# Designing a Minibinder Against a DUF6036 Domain Protein

## The starting design and how it sits

The target is a DUF6036 domain-containing protein from Acidobacteriaceae, and the binder is a minibinder of 77 residues.

Target sequence: MSMLRDQRDLLSAFNAEGVEYMVVGGHAVNAYGVPRLTKDLDVFIRASRSNSERVFRALARFGVPLEGLSATDFCKNPDEIFQIGVEPSRIDVLQGLSGVDFESAWSRRVWFEVEEGLKAPFLSLEDLLANKQTTGRPQDLADLHHLEKMKDLKD

Starting binder sequence: MKKKPFLEIERDKSNGKRFKIIISRDKKDGDIYYVKLILIDEDNGSEEVVSDSSTPFSDPEEAKEEVKKLLKKYRQQ

Backbone model:
């Protein structure tokens, strides 16, 4: 397991507050069997008022400095990315994901156990492939290639 | 020294100025708050550190007001 303690603690806080989120990015790639060095945790959240309030409470519980932010800041400014953590640990909170609609992806979410007693919802393999196809950066295309191979083997 | 919790807000560029606002809290010296603003050049992606409030705050209400000021100024561009 490659997820850092602070990252697991954040997921635990999100779960405790009922935050609607999915793990995406490099940790999702790892979960589908493609080994990849990644230090950042990427979470894709539902950008709704009620979910923003849950995110705010979870981050407050986690100990993130929130001075000047409000409980609706995680839904009202969809062009903003929030990065939190304690160096070198980083967690990206994303309100959007290229090529992926939250509602559709939520219906397809896959639960993985990230440590004993802690489960988290992940972006489905289908939606992860769509995301990588859409972003198309060199690393994304490499991930796409390997994920497609893993999909064929598992089917 | 590097064990300071932080929150960073970055605007993903579309038609406004890109920015990062970084809030960090250092509990080692009491609750000392740092608020930093970084502006990002749209044309070449270079970063200019602009710190309207590089001076640390010991009063969380002062940090709160500085963050609100920066967000108001740069979200509306």
């Amino acid at each position: 397991m490659s997820m850092l303690r602070d990252q697991r603690d954040l997921l635990s806080a999100f779960n405790a507050e009922g935050v609607e989120y999915m793990v995406v990015g490099g940790h999702a790639v790892n979960a589908y069997g493609v080994p990849r060095l990644t230090k950042d945790l990427d979470v894709f959240i539902r950008a709704s008022r009620s979910n923003s309030e849950r995110v705010f409470r979870a981050l407050a519980r986690f100990g993130v400095p929130l001075e000047g932010l409000s409980a609706t800041d995680f839904c009202k400014n969809p062009d903003e990315i929030f990065q939190i953590g304690v160096e070198p640990s980083r967690i990206d909170v994303l309100q959007g994901l290229s090529g992926v609609d939250f509602e559709s992806a939520w219906s397809r979410r896959v639960w993985f156990e990230v440590e004993e007693g802690l489960k988290a919802p992940f972006l489905s393999l289908e939606d992860l492939l769509a995301n990588k196809q859409t972003t198309g950066r060199p690393q994304d295309l490499a991930d796409l290639h390997h994920l497609e191979k893993m999909k064929d083997l598992k089917d | 020294m590097k064990k300071k919790p932080f929150l960073e807000i970055e605007r993903d560029k579309s038609n406004g100025k890109r920015f990062k606002i970084i809030i960090s809290r250092d509990k080692k010296d009491g609750d000392i708050y740092y608020v930093k603003l970084i502006l990002i050049d749209e044309d070449n992606g270079s970063e200019e550190v602009v710190s309207d409030s590089s001076t640390p705050f010991s009063d969380p209400e002062e940090a709160k007001e500085e963050v609100k000021k920066l967000l108001k100024k740069y979200r509306q561009q």

The structures here are computed, and so are the outcomes: each comes from the interface score of a structure prediction model, and no experiment has confirmed any of them.

In the modelled complex, the binder's first strand lies along the target's 79–87 segment. The backbones of binder F6, E8, E10 and D12 hydrogen-bond with those of target G85, Q83, I81 and D79. Between them, binder L7 and I9 point at a greasy patch that includes target V64, L69 and F82. Charged pairs flank the strand: binder E8 with target R90, and binder R11 with target D79. Binder R25, on the second strand, reaches the backbone of target G63, while helix 1 rests K64, V67 and K68 near target E67 and G68 and places R75 by D73 and E80.

Each variant below is compared with the template, the best design so far. A variant predicted to be better becomes the new template; otherwise the template stays as it was.

## K3P, K4R and K64A

For the K3P/K4R/K64A variant, predicted affinity for the target falls far below the template's. In the template, binder K3 packs against target V86, K4 only grazes G85 to E87, and K64 lies on E67. The model finds no reliable placement for the variant, so its new contacts cannot be read. One plausible factor is K64A, which removes a positive charge beside acidic E67, but the three mutations are not separated.

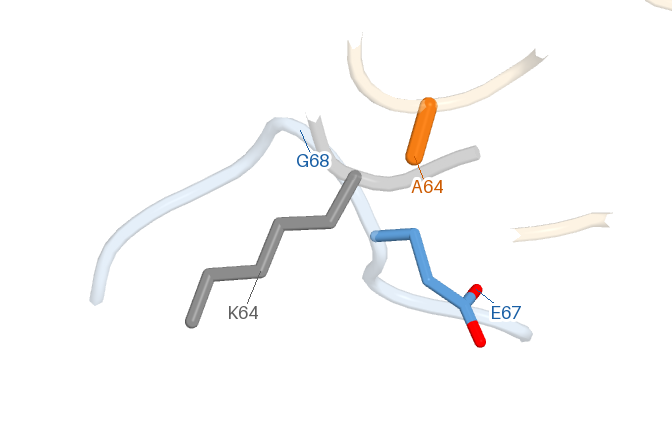
Close-up of K64A near target E67 and G68, with the old side chain in gray, the new one in orange and the target's residues in blue. These views use one predicted model apiece and draw its polar contacts as dashes; some don't hold up in repeat predictions, and the text doesn't count them.

## K2R and K4P

The predicted binding call for K2R/K4P against the target is a loss. Binder K2 has no steady contact in the template; R2 forms salt bridges with target D6 and D9, but also sits close to target R5. P4 keeps only a faint touch on G85, and binder F6 and L7 both lose their packing on I84. Repulsion between R2 and R5 may offset some of what the new salt bridges offer.

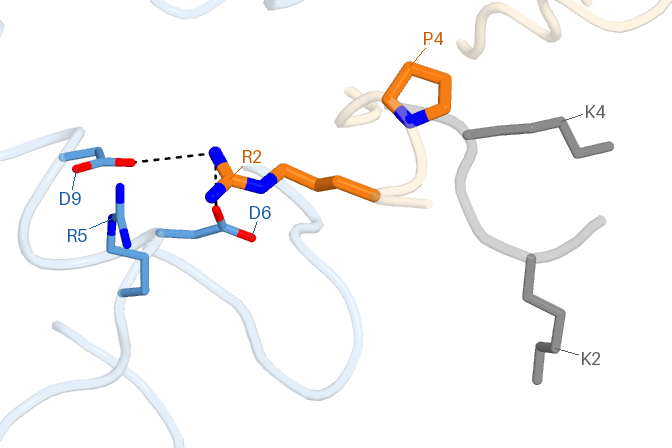
Close-up of K2R and K4P near target R5, D6 and D9, with the old binder laid onto the new pose.

## A63K and L71H

The A63K/L71H variant is predicted to underperform the template by a wide margin. Both positions are on helix 1, where binder A63 just reaches target E67 and L71 just reaches G68. The variant has no dependable pose. Contacts this slight do not explain so large a drop.

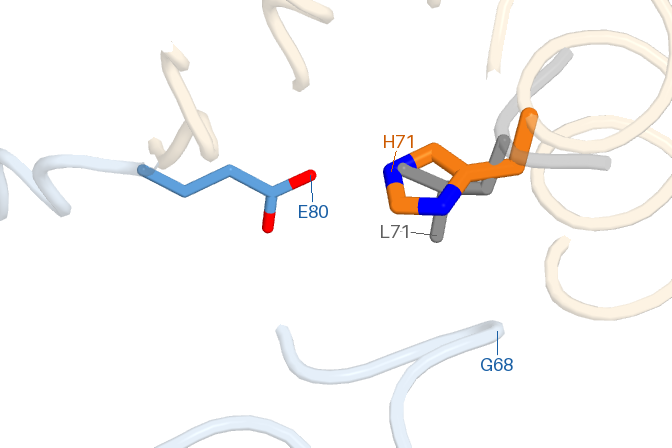
Close-up of L71H near target G68 and E80, with the variant laid onto the earlier design's pose.

## F6W and R11M

For the F6W/R11M variant, predicted affinity for the target falls sharply relative to the template. Binder F6 packs across target I84 to E87 and R90, and R11 forms a salt bridge with D79. No trustworthy pose emerges for W6 or M11. Methionine carries no charge to pair with D79, which may contribute; the larger ring at position 6 cannot be judged separately.

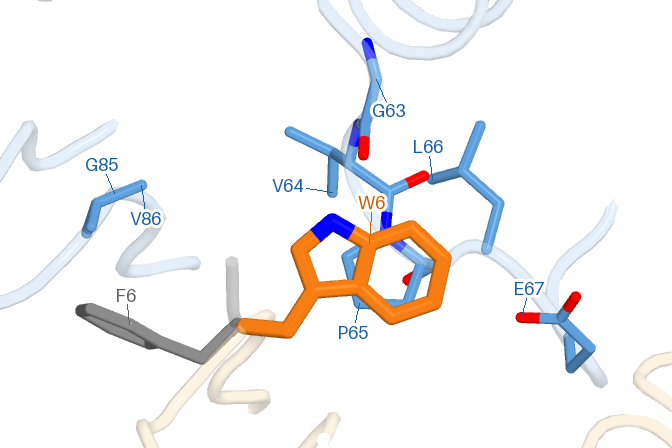
Close-up of F6W near target V64, P65, G85 and V86, with the variant laid onto the earlier design's pose.

## P5D, E10S and R11K

The predicted binding call for P5D/E10S/R11K is a gain, and all three mutations enter the template. D5 gives up the packing of P5 on target P65. S10 keeps the backbone hydrogen bond with I81, and K11 keeps a positive charge beside D79 and E80. Nearby, the backbone of binder K3 now bonds with that of G85, its side chain bonds to S89, and the side chain of K4 reaches the backbone of F62. These added polar contacts may outweigh the packing that F6 and L7 lose on I84.

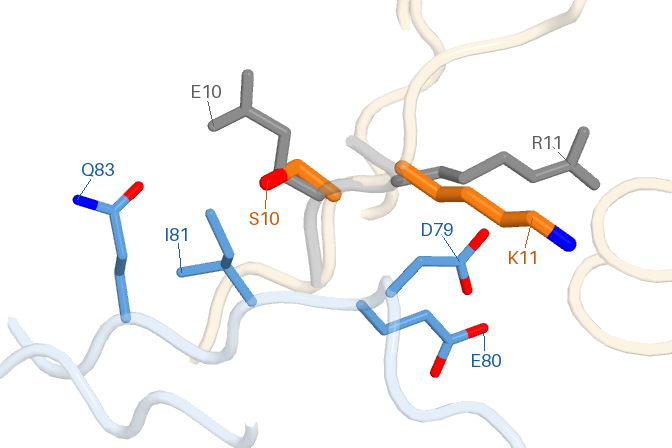
Close-up of E10S and R11K near target D79, E80, I81 and Q83.

## F6Q and L7I

The F6Q/L7I variant is predicted to match the template, which is kept. Q6 retains the backbone hydrogen bond with target G85 and some packing on V86. I7 still covers V64 and F82, and adds I84. The side-chain bonds from binder K3 to S89 and from K4 to the backbone of F62 disappear. The level result may reflect how much survives: the strand pairing is intact, and isoleucine is as greasy as leucine.

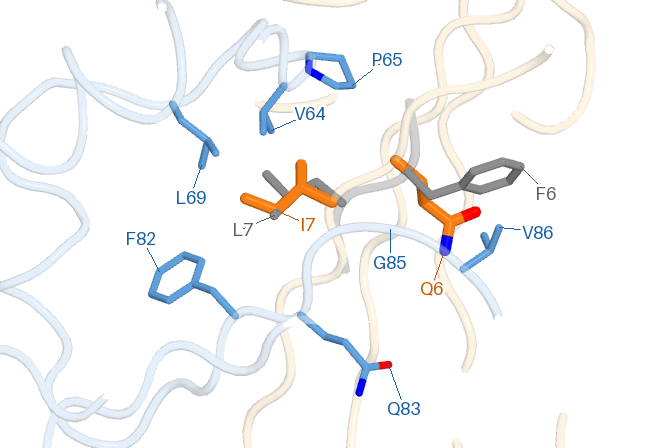
Close-up of F6Q and L7I near target V64, F82, G85 and V86.

## K4R and Y74M

For the K4R/Y74M variant, predicted affinity for the target rises, and both mutations are carried forward. R4 keeps the contacts of K4 with F62 and adds salt bridges with target D6 and D9. On helix 1, Y74 has no steady contact, whereas M74 packs on E80. Opposite charges meeting at position 4 are a likely contributor, though Y74M may also help.

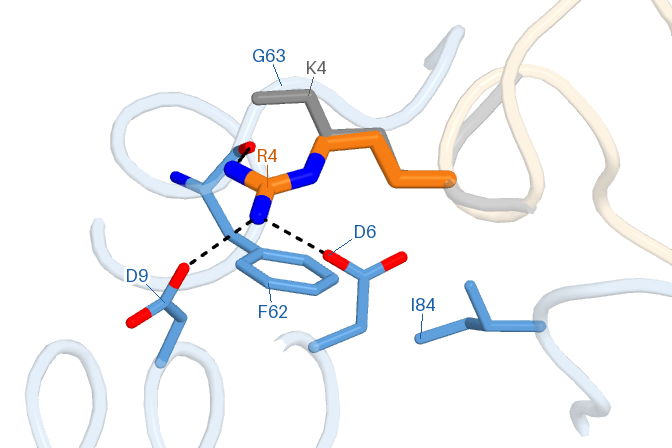
Close-up of K4R near target D6, D9 and F62.

## D5E and E8K

The predicted binding call for D5E/E8K against the target is a loss. E5 packs on target V86, and binder F6 gains Q83 and I84. K8 keeps its backbone bond with Q83 but loses the salt bridge with R90. Binder K3 also drops its bonds to G85 and S89, and R4 its salt bridge with D6. A lysine facing R90 sets like charges together, a probable part of the cost.

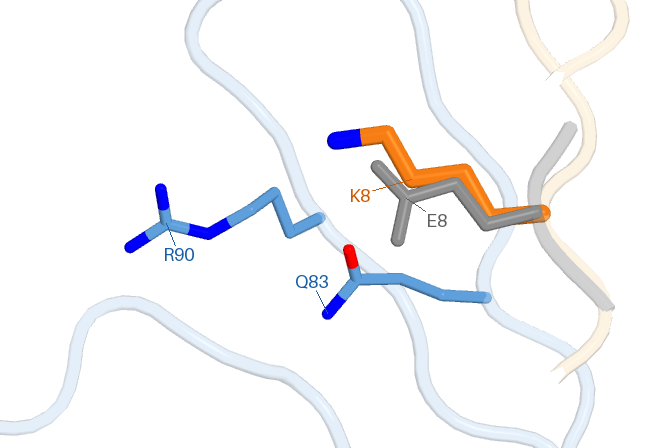
Close-up of E8K near target Q83 and R90.

## L7M and L71E

The L7M/L71E variant is predicted to underperform the template by a large margin. Binder L7 packs on target V64 and F82, while L71 only skims G68 and L69. The model offers no confident arrangement for either replacement. Methionine is still hydrophobic, so the template's contacts leave the size of this drop unexplained.

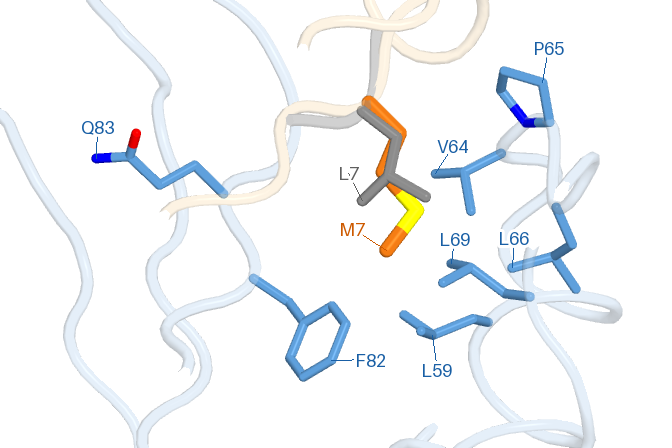
Close-up of L7M near target V64, L69 and F82.

## L7I, E8D and P60H

For the L7I/E8D/P60H variant, predicted affinity for the target falls far below the template's. Binder E8 holds its salt bridge with R90, and P60 lightly touches E67; no reliable pose shows what replaces them. Aspartate keeps the negative charge of glutamate on a shorter side chain, so it may reach R90 less well. L7I was tolerated alongside F6Q, but its share here is unknown.

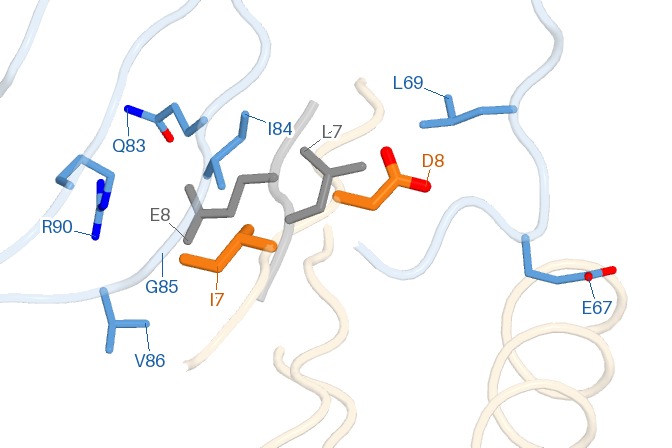
Close-up of L7I and E8D near target Q83, I84 and R90.

## L7I, I9T and S10T

The predicted binding call for L7I/I9T/S10T is a heavy loss. In the template, binder I9 packs on target L69, E80 and F82, and S10 pairs through its backbone with I81. The variant's pose is too uncertain to interpret. Threonine is more polar than isoleucine, so I9T may weaken the greasy contact, but no mutation is isolated.

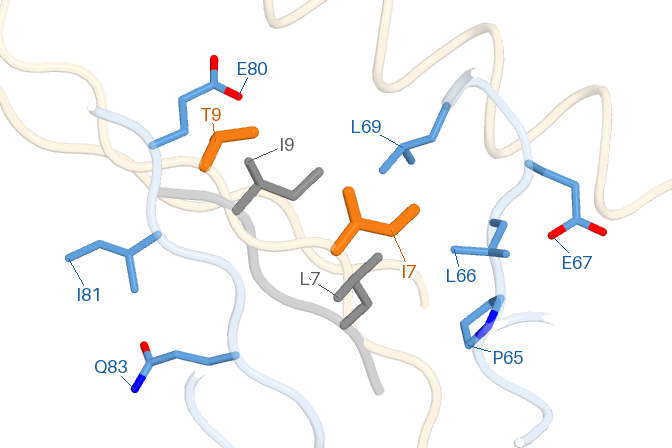
Close-up of L7I and I9T near target L69, E80 and I81, with the variant laid onto the earlier design's pose.

## R25L and P60N

The R25L/P60N variant is predicted to fall far short of the template. The side chain of binder R25 hydrogen-bonds to the backbone of target G63 and packs on P65; L25 merely brushes P65. N60 does pack on E67, but binder K3 loses its bonds to G85 and S89. Leucine cannot make the side-chain hydrogen bond that arginine makes, a reasonable partial explanation.

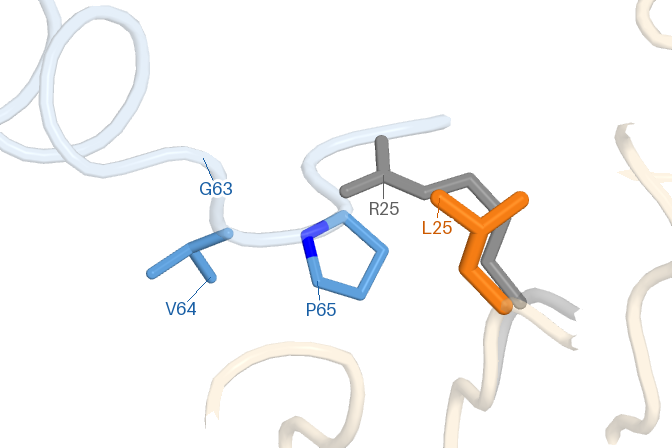
Close-up of R25L near target G63, V64 and P65.

## E8K and K64R

For the E8K/K64R variant, predicted affinity for the target drops steeply relative to the template. R64 keeps the contacts of K64 with target E67 and G68. K8 keeps its backbone bond with Q83 but again loses the salt bridge with R90, while binder L7 loses F82 and M74 loses E80. With position 64 little changed in contacts, the reversed charge facing R90 is the likelier source of trouble.

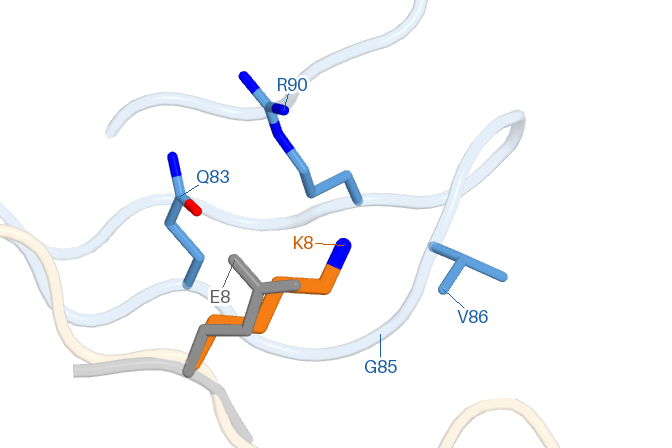
Close-up of E8K near target Q83 and R90.

## F6L and E8D

The predicted binding call for F6L/E8D against the target is a large loss. Binder F6 packs on target G85 and V86, and E8 pairs with R90. The variant's placement is unresolved. As before, the shorter acid may serve R90 poorly, but F6L could equally be involved.

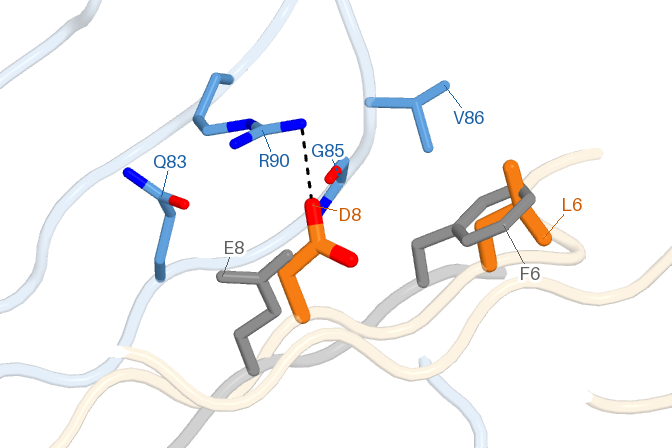
Close-up of F6L and E8D near target Q83, G85, V86 and R90.

## L7G, R25V and R75M

The L7G/R25V/R75M variant is predicted to underperform the template by far. Together, the mutations remove the greasy side chain over target V64 and F82, the side-chain bond to the backbone of G63, and the salt bridges from R75 to D73 and E80. No dependable pose results. Losing three useful side chains at once probably explains the drop, without ranking them.

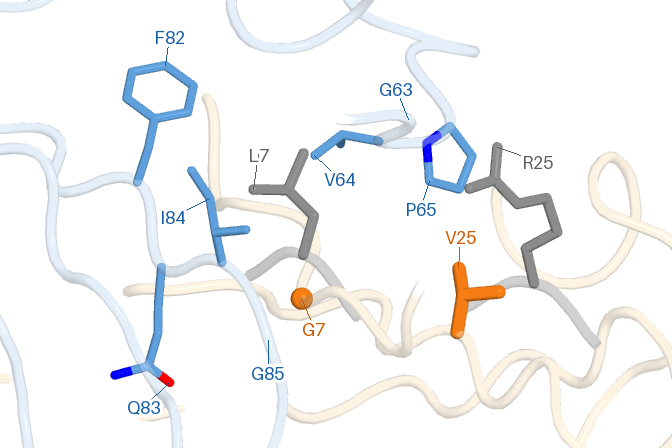
Close-up of L7G and R25V near target G63, V64, P65 and F82.

## K3P and D12P

For the K3P/D12P variant, predicted affinity for the target rises, and both mutations join the template. P3 keeps the backbone hydrogen bond with target G85 and packs on S89, though the side-chain bonds of K3 to S89 are gone. P12 packs on D79, and binder K11 gains a salt bridge with E80, while M74 loses its contact there. D12P removes a negative charge near acidic D79, which may help.

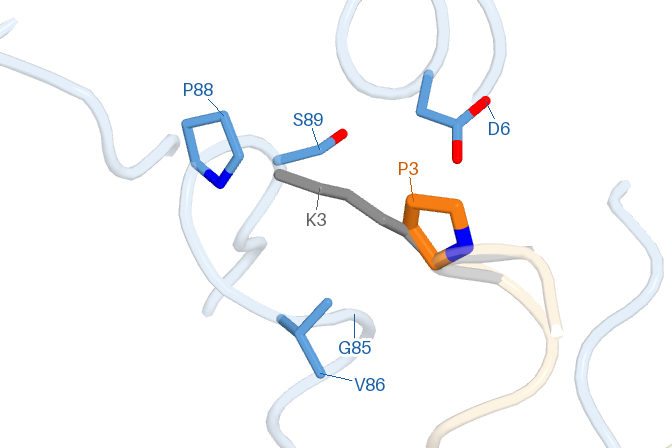
Close-up of K3P near target G85, V86 and S89.

## The final design

This last variant is the best design overall, predicted to be far better than the starting one. It carries K3P, K4R, P5D, E10S, R11K, D12P and Y74M.

Final binder sequence: MKPRDFLEISKPKSNGKRFKIIISRDKKDGDIYYVKLILIDEDNGSEEVVSDSSTPFSDPEEAKEEVKKLLKKMRQQ

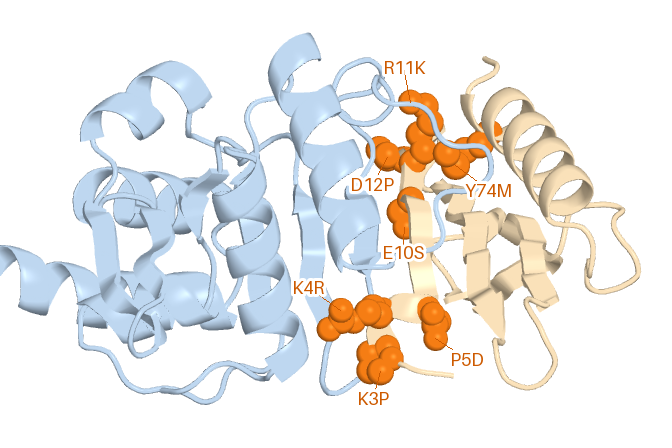
The whole final complex, with the target in pale blue, the binder in pale orange and the side chains that differ from the start as orange spheres.

## What the predictions favor in a binder for this target

The first strand carries most of the interface, pairing its backbone with target I81, Q83 and G85. Position 8 favors glutamate opposite R90: lysine and aspartate each appear twice, always in losing variants. Positions 7 and 9 face the greasy patch and favor hydrophobic side chains. Isoleucine at 7 is tolerated once, beside F6Q, while methionine and glycine appear only in losses.

Position 11 favors a positive charge near D79 and E80, and position 4 favors arginine near D6 and D9, although K4R also appears in one losing set. Proline at position 3 likewise appears on both sides, so its value depends on context or on its partners. Position 6 accepts glutamine, so its aromatic ring does not look essential.

Away from this strand, arginine at 25 is worth keeping for G63, as is a positive charge at 64 near E67 and at 75 near D73 and E80. What to avoid is positive charge facing R90, loss of positive charge beside the target's acidic residues, and polar replacements in the greasy core. Because every variant combines mutations, these remain predicted preferences, not isolated effects.